# Reading a nanobody interface on a bacterial dehydratase

The surface covered by our binder was a helical face with a strand running beside it, a mixture of hydrophobic and polar side chains close to the chain's C-terminal tail. It belonged to beta-hydroxyacyl-ACP dehydratase from Nitrospirota, and the binder was a nanobody of 116 residues. Every structure and binding effect I describe was computed rather than measured.

The target: MGPERIVTIGADHPSLAGHFPGHPVVPGVVILGEVMNAIGEMAEQNIEFVGMPSAKFMSPLNPGEPLTIRLDQQGNSAMEFTCTTGTRLIASGCMLYRIVADDSTGDL

The starting nanobody: QLQLVESGGGLVQAGGSMRLSCAASGTISLYDQGWHRQAPGKQRELVAKINFLGTNYDDSVKGRFTISRDNTKNTVYLQMNSLKVEDTAVYYCAARGALPPGEVYWGQGTQVTVSS

Folding the sequences together gives this model.
């Protein structure tokens, strides 16, 4: 089993206001951002994300629910991810990356 | 289209501190962010950046400046301490989508003037 990260997105997150007023759910892009953060924290080498061939969202994540992110490295170029809250599957997919010599996101 | 608005600039004496803010018009969860500056007669240069791997700083500001972000407020900050006259510049916020890397969006800039 690969490493886990648990995060919680609060009810006051600014992305929630325009995402179903009256019935806020955490947007998928916020969940994907947390997956990228989890990959970055666990990477032992500098990496650059290059794609996301799959992402499925199976059920909504409500504000305040803990999101558990599990990562499974596939070779040197892909990271499978599974996101749950308790036993409920929220999202799964795969992100592609490449190993780089330096943190070369330099045109920022 | 992501829009960025800087604030917090002004006049400060050498040795002083100032915090710049950069408010984004939308969710910044999939963006890398940075601060650049342009002094009179010089080219715009990177000061600090923040991404999923962490932070990076130009050598001229290491130990004095700190970049941070608050995703709950869609805001990026630059804390500037021990300011020097050579830090005088227009400071610009920048953001670029990270998956995959995309176009860079820029703020309008905020003037920082350090007096001796």
């Amino acid at each position: 089993m690969g490493p886990e990260r648990i995060v919680t997105i609060g009810a006051d997150h600014p992305s929630l206001a325009g995402h179903f007023p009256g019935h806020p759910v955490v947007p998928g892009v916020v969940i994907l951002g947390e997956v990228m953060n989890a990959i970055g924290e666990m990477a032992e080498q500098n990496i650059e994300f290059v794609g996301m061939p799959s992402a499925k969202f199976m059920s909504p994540l409500n504000p305040g629910e803990p999101l558990t992110i599990r990562l499974d490295q596939q070779g040197n170029s892909a990271m499978e991810f599974t996101c749950t809250t308790g036993t409920r599957l929220i999202a799964s997919g795969c992100m592609l990356y490449r190993i780089v010599a330096d943190d070369s996101t330099g045109d920022l | 289209q992501l829009q960025l608005v800087e604030s917090g600039g002004g006049l400060v004496q050498a040795g002083g501190s100032m915090r710049l803010s950069c408010a984004a018009s939308g969710t910044i969860s999939l963006y890398d962010q940075g601060w650049h500056r342009q002094a009179p007669g010089k080219q715009r240069e990177l000061v600090a950046k923040i991404n999923f791997l962490g932070t990076n700083y130009d050598d001229s500001v290491k130990g004095r400046f700190t970049i941070s972000r608050d995703n709950t407020k869609n805001t990026v900050y630059l804390q500037m301490n021990s300011l020097k006259v050579e830090d005088t510049a227009v400071y610009y916020c920048a953001a670029r989508g990270a998956l995959p890397p995309g176009e860079v969006y820029w703020g309008q800039g905020t003037q920082v003037t350090v007096s001796s």

Numbering is sequential along each chain and follows no antibody scheme. In the starting model, the binder's CDR1 placed Leu30 against target Val29 and Leu32. Its CDR2 laid Phe52 and Leu53 around target Gly40, its CDR3 contributed Arg96 and Leu99, and its framework Thr72 met target Pro14. Each variant was made from, and compared with, the best design so far, which I call the incumbent.

## 1. D32T

Mutant D32T showed diminished predicted binding. Asp32, in CDR1, had only grazed target Leu108, yet the threonine variant could not be placed reliably. So light a contact did not explain the loss, though threonine's branching near the backbone may have disturbed the loop. Aspartate stayed.

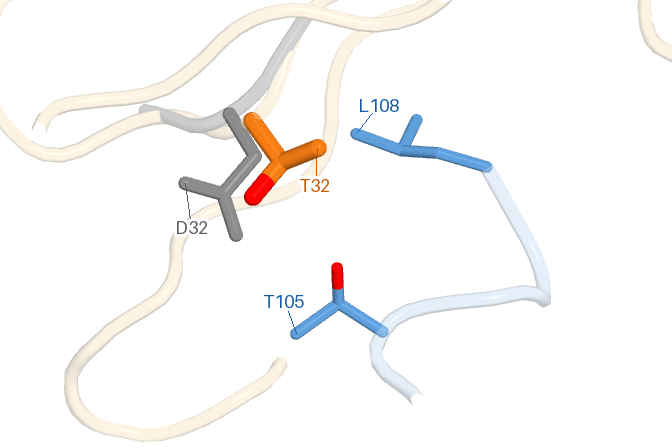
D32T laid onto the earlier pose, with the old side chain gray, the new one orange, and target Thr105 and Leu108 blue. Each close-up shows one of several predicted models, with close polar atoms joined by dashes; the discussion ignores those that don't recur across predictions.

## 2. L99R

Basically, L99R pushed modelled binding downward. The binder's Leu99 had nestled against target Met36, Phe49, Gly51, Met52 and Met95, and with arginine no convincing arrangement emerged. Presumably this greasy patch offered a charged group little in return for shedding its water. Leucine was kept.

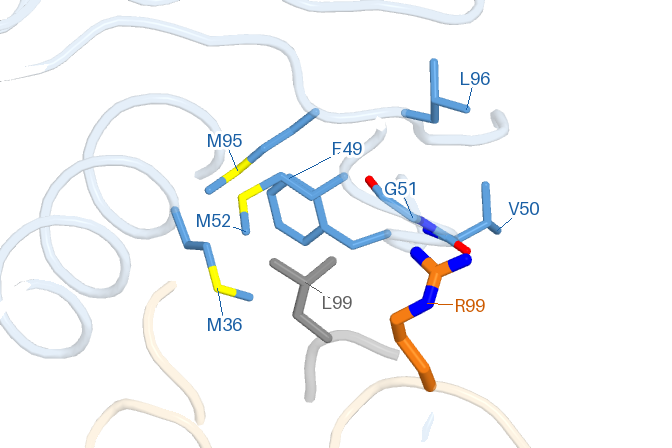
L99R overlaid on the earlier pose, among target residues including Met36, Phe49, Met52 and Met95.

## 3. S29M/D32F

With S29M/D32F in place, predicted binding was weaker than for the incumbent. In CDR1, Ser29 had brushed target Val29, Val30 and Gly33, while Asp32 skimmed target Leu108. The variant's placement was uncertain. Either larger side chain might have been responsible, and neither was carried forward.

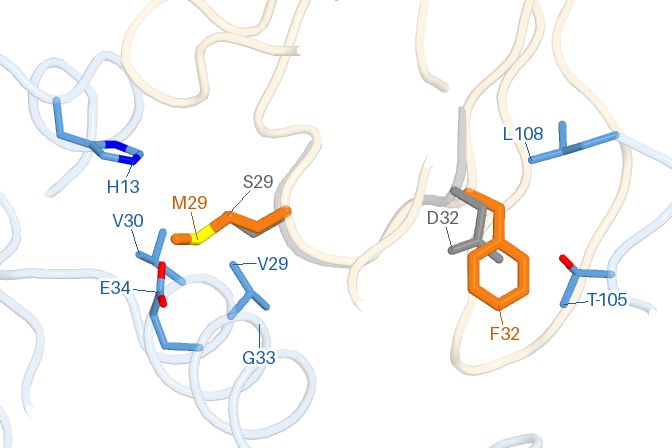
S29M/D32F superimposed on the earlier pose, near target Val29, Val30, Gly33 and Leu108.

## 4. F52P/R96F

For mutant F52P/R96F, computed binding was diminished. The binder's Phe52 had rested on target Met36, Gly40, Ile47 and Phe49, and its Arg96 on target Asp107. With CDR2's aromatic ring and CDR3's positive charge removed together, the model gave no dependable complex, and the effects could not be separated. The starting design remained the incumbent.

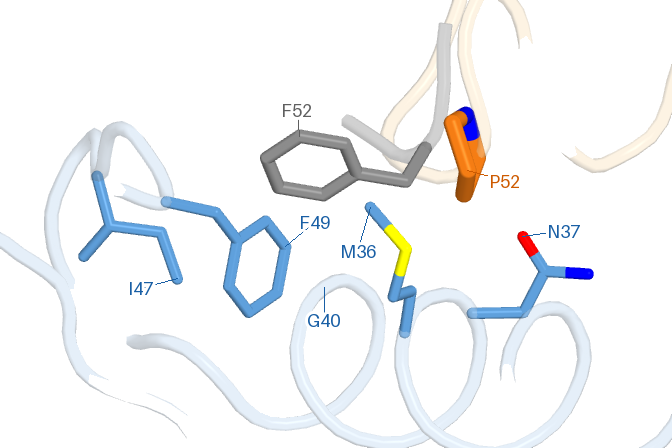
F52P laid onto the earlier pose, beside target Met36, Asn37, Gly40, Ile47 and Phe49.

## 5. G54R

Basically, G54R pushed predicted binding upward. Gly54, in CDR2, had made no lasting contact, whereas arginine hydrogen-bonded to the backbone of target Ala43, Glu44 and Gln45 and leaned on Gln45. Carbonyls exposed beyond a helix's end welcome positive donors, which probably helped. Binder Leu53 also gained target Asn37 and Glu41, and binder Val104 reached target Asp107. This variant became the incumbent.

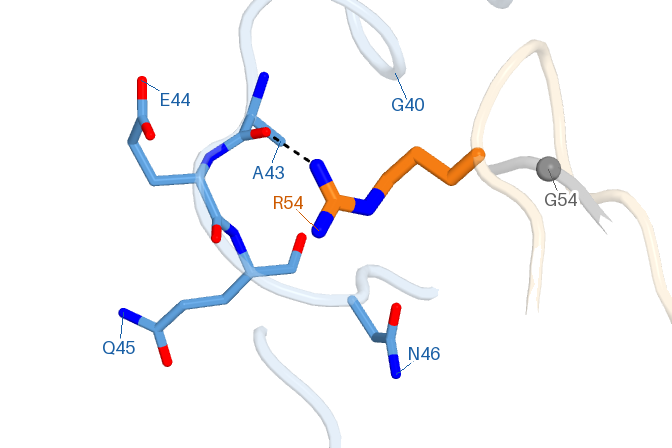
G54R beside target Gly40 and the loop from Ala43 to Asn46.

## 6. S29I

With S29I in place, modelled binding was stronger than for the incumbent. Where CDR1's serine had hardly reached target Val29 and Val30, isoleucine settled against both, plausibly burying more hydrophobic surface. Elsewhere, binder Lys49 gained contact with target Leu108 and binder Arg54 hydrogen-bonded to target Asn46, although binder Val104 left target Asp107. The edit was carried forward.

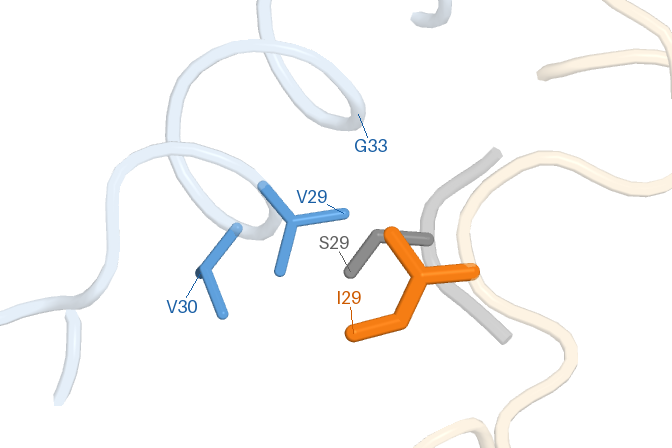
S29I facing target Val29, Val30 and Gly33.

## 7. R96N

Mutant R96N showed sharply diminished predicted binding. In the incumbent, CDR3's Arg96 formed a salt bridge with target Glu48 and lay against target Leu108. The asparagine variant had no trustworthy placement, probably because a short, neutral side chain could not replace that charge pairing. Arginine stayed.

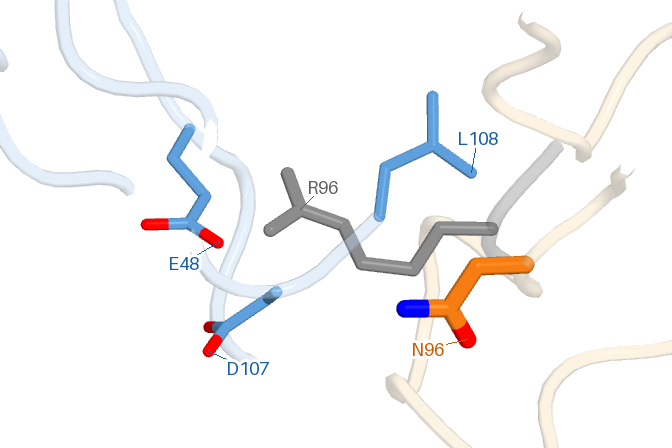
R96N with target Glu48, Asp107 and Leu108.

## 8. L30M/K49L

Together, L30M/K49L pushed computed binding downward. In CDR1, Met30 kept target Val29 but exchanged target Leu32 for Met36. In CDR2, Leu49 touched target Thr105 and Leu108 but lacked lysine's hydrogen bond to the Leu108 backbone. Among other shifts, binder Asn51 engaged target Asn46 and Ile47, while binder Arg54 lost target Gly40. This mixed exchange singled out neither edit, and both were dropped.

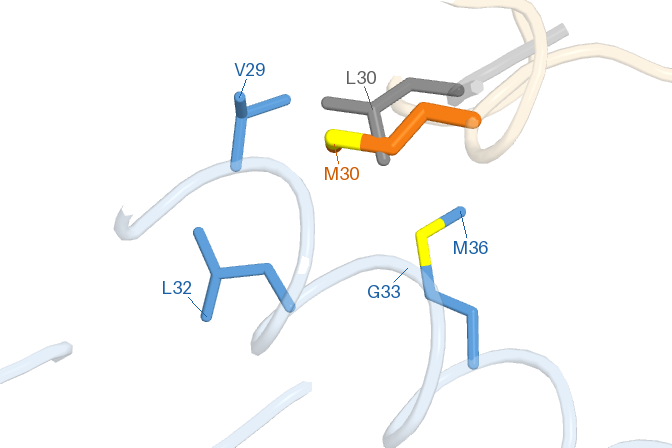
L30M among target Val29, Leu32, Gly33 and Met36.

## 9. L53G/R54K

With L53G/R54K in place, binding was predicted to be stronger than for the incumbent. In CDR2, glycine gave up most of Leu53's contact with target Asn37 and Glu41. Lys54 kept hydrogen bonds to the backbone of target Gly40 and Ala43, but lost those to Gln45 and Asn46. Thinner contacts did not explain the gain; perhaps glycine let the loop relax. Both edits entered the incumbent.

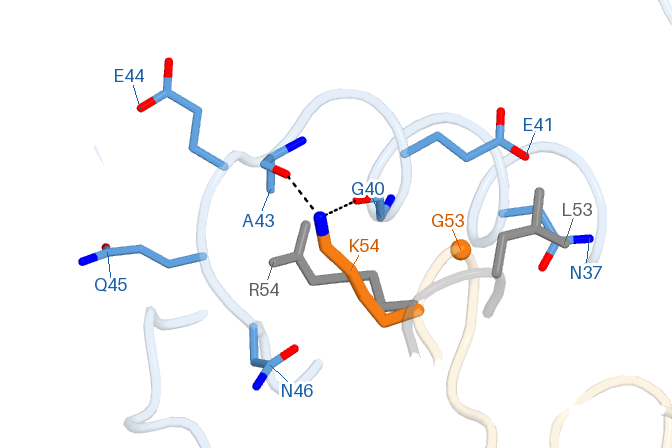
L53G/R54K alongside target residues including Asn37, Gly40, Glu41 and Ala43.

## 10. I29L

In mutant I29L, predicted binding was essentially preserved. The CDR1 leucine held target Val30 but released Val29, while binder Leu46 met target Thr105 and binder Lys49 hydrogen-bonded to the backbone of target Ser104. Either branched hydrophobic residue apparently served, and the incumbent kept isoleucine.

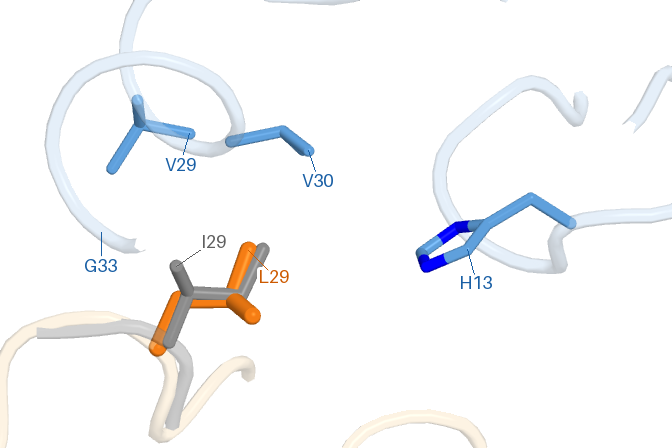
I29L near target His13, Val29, Val30 and Gly33.

## 11. G34L/F52Y

Basically, G34L/F52Y pushed modelled binding far downward. Leu34, in CDR1, only skimmed target Gly106 and Leu108. Tyr52, in CDR2, retained target Met36 and Phe49 but lost Asn37. Contacts around target Leu108 were reshuffled, and binder Ile29 slipped off target Val29. Either the added bulk or the hydroxyl could have shifted the fit, and the incumbent stood.

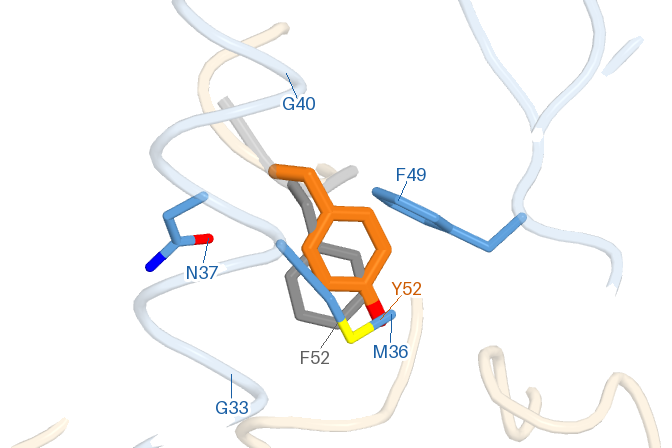
F52Y with target Gly33, Met36, Asn37, Gly40 and Phe49.

## 12. D32N

With D32N in place, computed binding was about the same as for the incumbent. Asparagine rested on target Leu108 as CDR1's aspartate now did, though binder Pro101 lost target Glu48. Set beside the threonine result, this suggested that shape mattered more here than charge. Aspartate was retained.

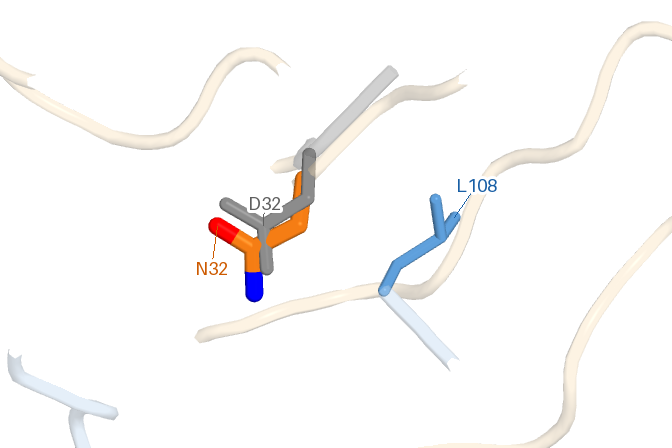
D32N next to target Leu108.

## 13. Q33M

Mutant Q33M showed enhanced predicted binding. At this CDR1 position, glutamine and methionine alike made only glancing contact with target Leu108, and the new contact lay elsewhere, between binder Thr72 and target His13. The contacts left the gain largely unexplained, although methionine might have steadied the nanobody's own loops. This variant became the incumbent.

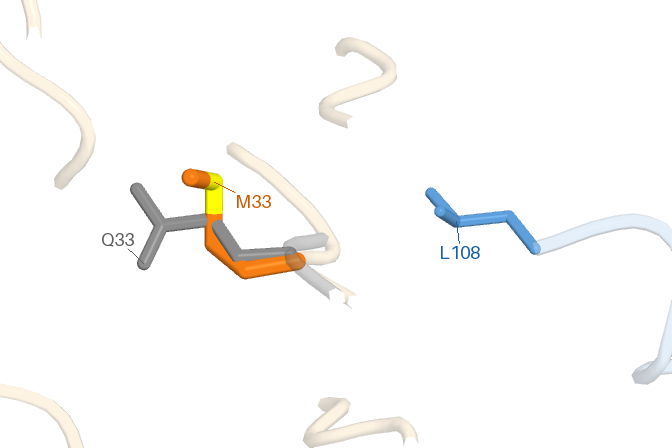
Q33M near target Leu108.

## 14. R96P

Basically, R96P drove expected binding steeply downward. Proline could not form the salt bridge from binder Arg96 to target Glu48, and the complex could no longer be modelled with confidence. It may also have distorted CDR3, but the similar result with asparagine pointed toward the loss of arginine itself. The edit was dropped.

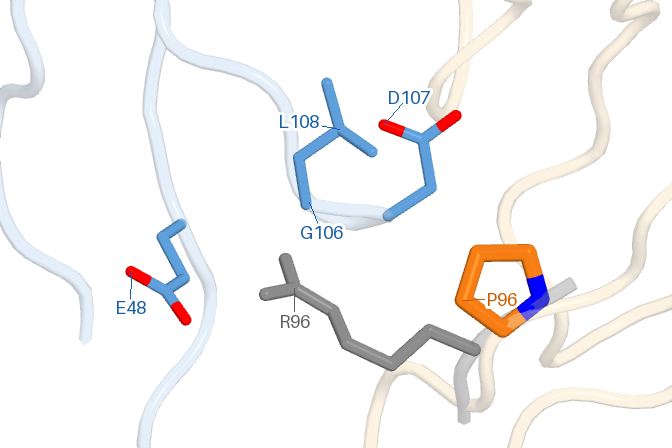
R96P with target Glu48, Gly106, Asp107 and Leu108.

## 15. K49L

With K49L in place, predicted binding roughly matched the incumbent's. The CDR2 leucine kept lysine's contact with target Leu108 and added Thr105, and binder Val104 also reached that tail. This cast suspicion on L30M in variant 8, although the background differed and Lys49 had then made a hydrogen bond. Lysine stayed.

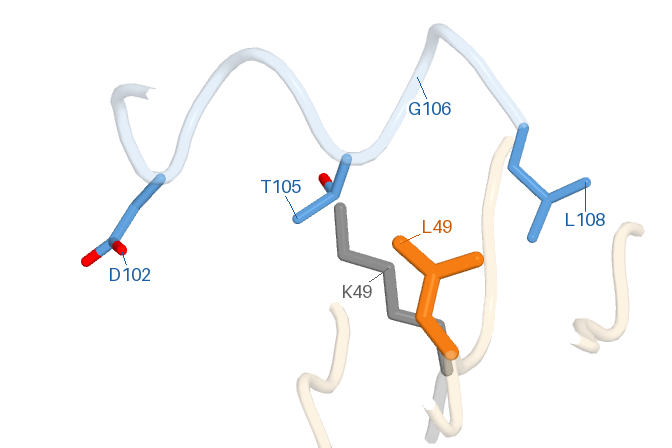
K49L beside target Asp102, Thr105, Gly106 and Leu108.

## 16. F52Y

For mutant F52Y, modelled binding was greatly diminished. Like phenylalanine, the CDR2 tyrosine lay against target Met36, Asn37 and Phe49. Binder His36 gained target Leu108 and binder Pro101 lost target Glu48, hardly enough to explain the drop. The added hydroxyl may have been costly to bury, and could have accounted for variant 11 too. Phenylalanine remained.

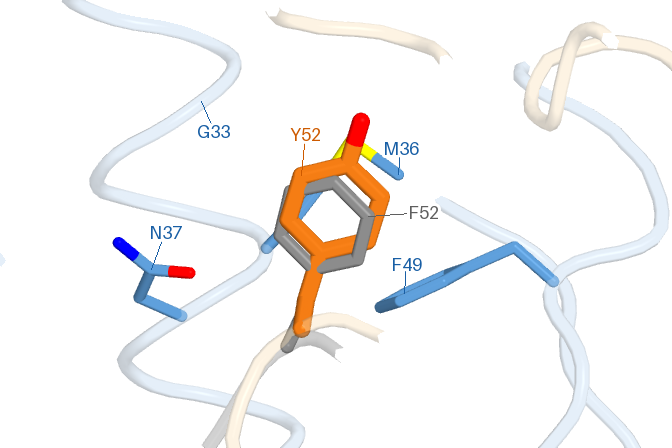
F52Y among target Gly33, Met36, Asn37 and Phe49.

## The overall best design

The best of the series was variant 13, which carried S29I/Q33M/L53G/G54K relative to the start. It ranked far above the start in predicted binding, and its interface was modelled with confidence.

Its sequence: QLQLVESGGGLVQAGGSMRLSCAASGTIILYDMGWHRQAPGKQRELVAKINFGKTNYDDSVKGRFTISRDNTKNTVYLQMNSLKVEDTAVYYCAARGALPPGEVYWGQGTQVTVSS

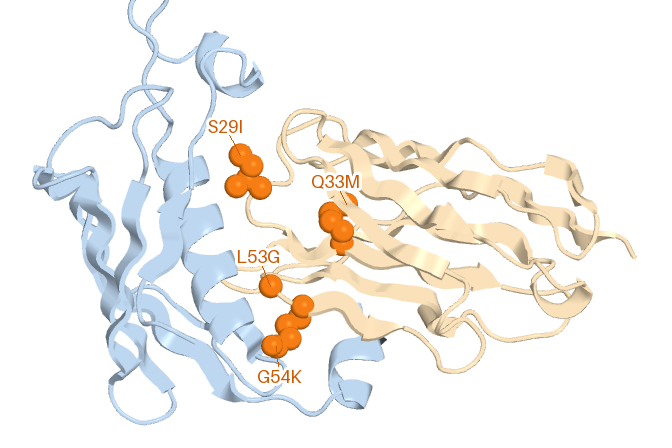
The whole final complex, with the target pale blue, the binder pale orange, and the side chains that differ from the start as orange spheres.

## What this target wants from a binder

So what did the predictions favor? At the center, they favored nonpolar side chains: binder Phe52 against target Met36, Asn37 and Phe49, and binder Leu99 in the methionine-rich patch. Nearby, they favored isoleucine or leucine at binder position 29, with Leu30 alongside, covering the target's helical valines.

Around that center, they favored long, positive side chains: binder Arg96 paired with target Glu48, and lysine or arginine at binder position 54 reaching the backbone where the target's helix ended. The binder's Lys54 was assessed only together with Gly53, and its Met33 apparently helped indirectly. Facing the target's tail, binder position 32 accepted aspartate or asparagine, and position 49 lysine or leucine.

The things to avoid in the binder, on these predictions, were threonine at 32, arginine at 99 and, above all, adding a hydroxyl to Phe52 or giving up Arg96.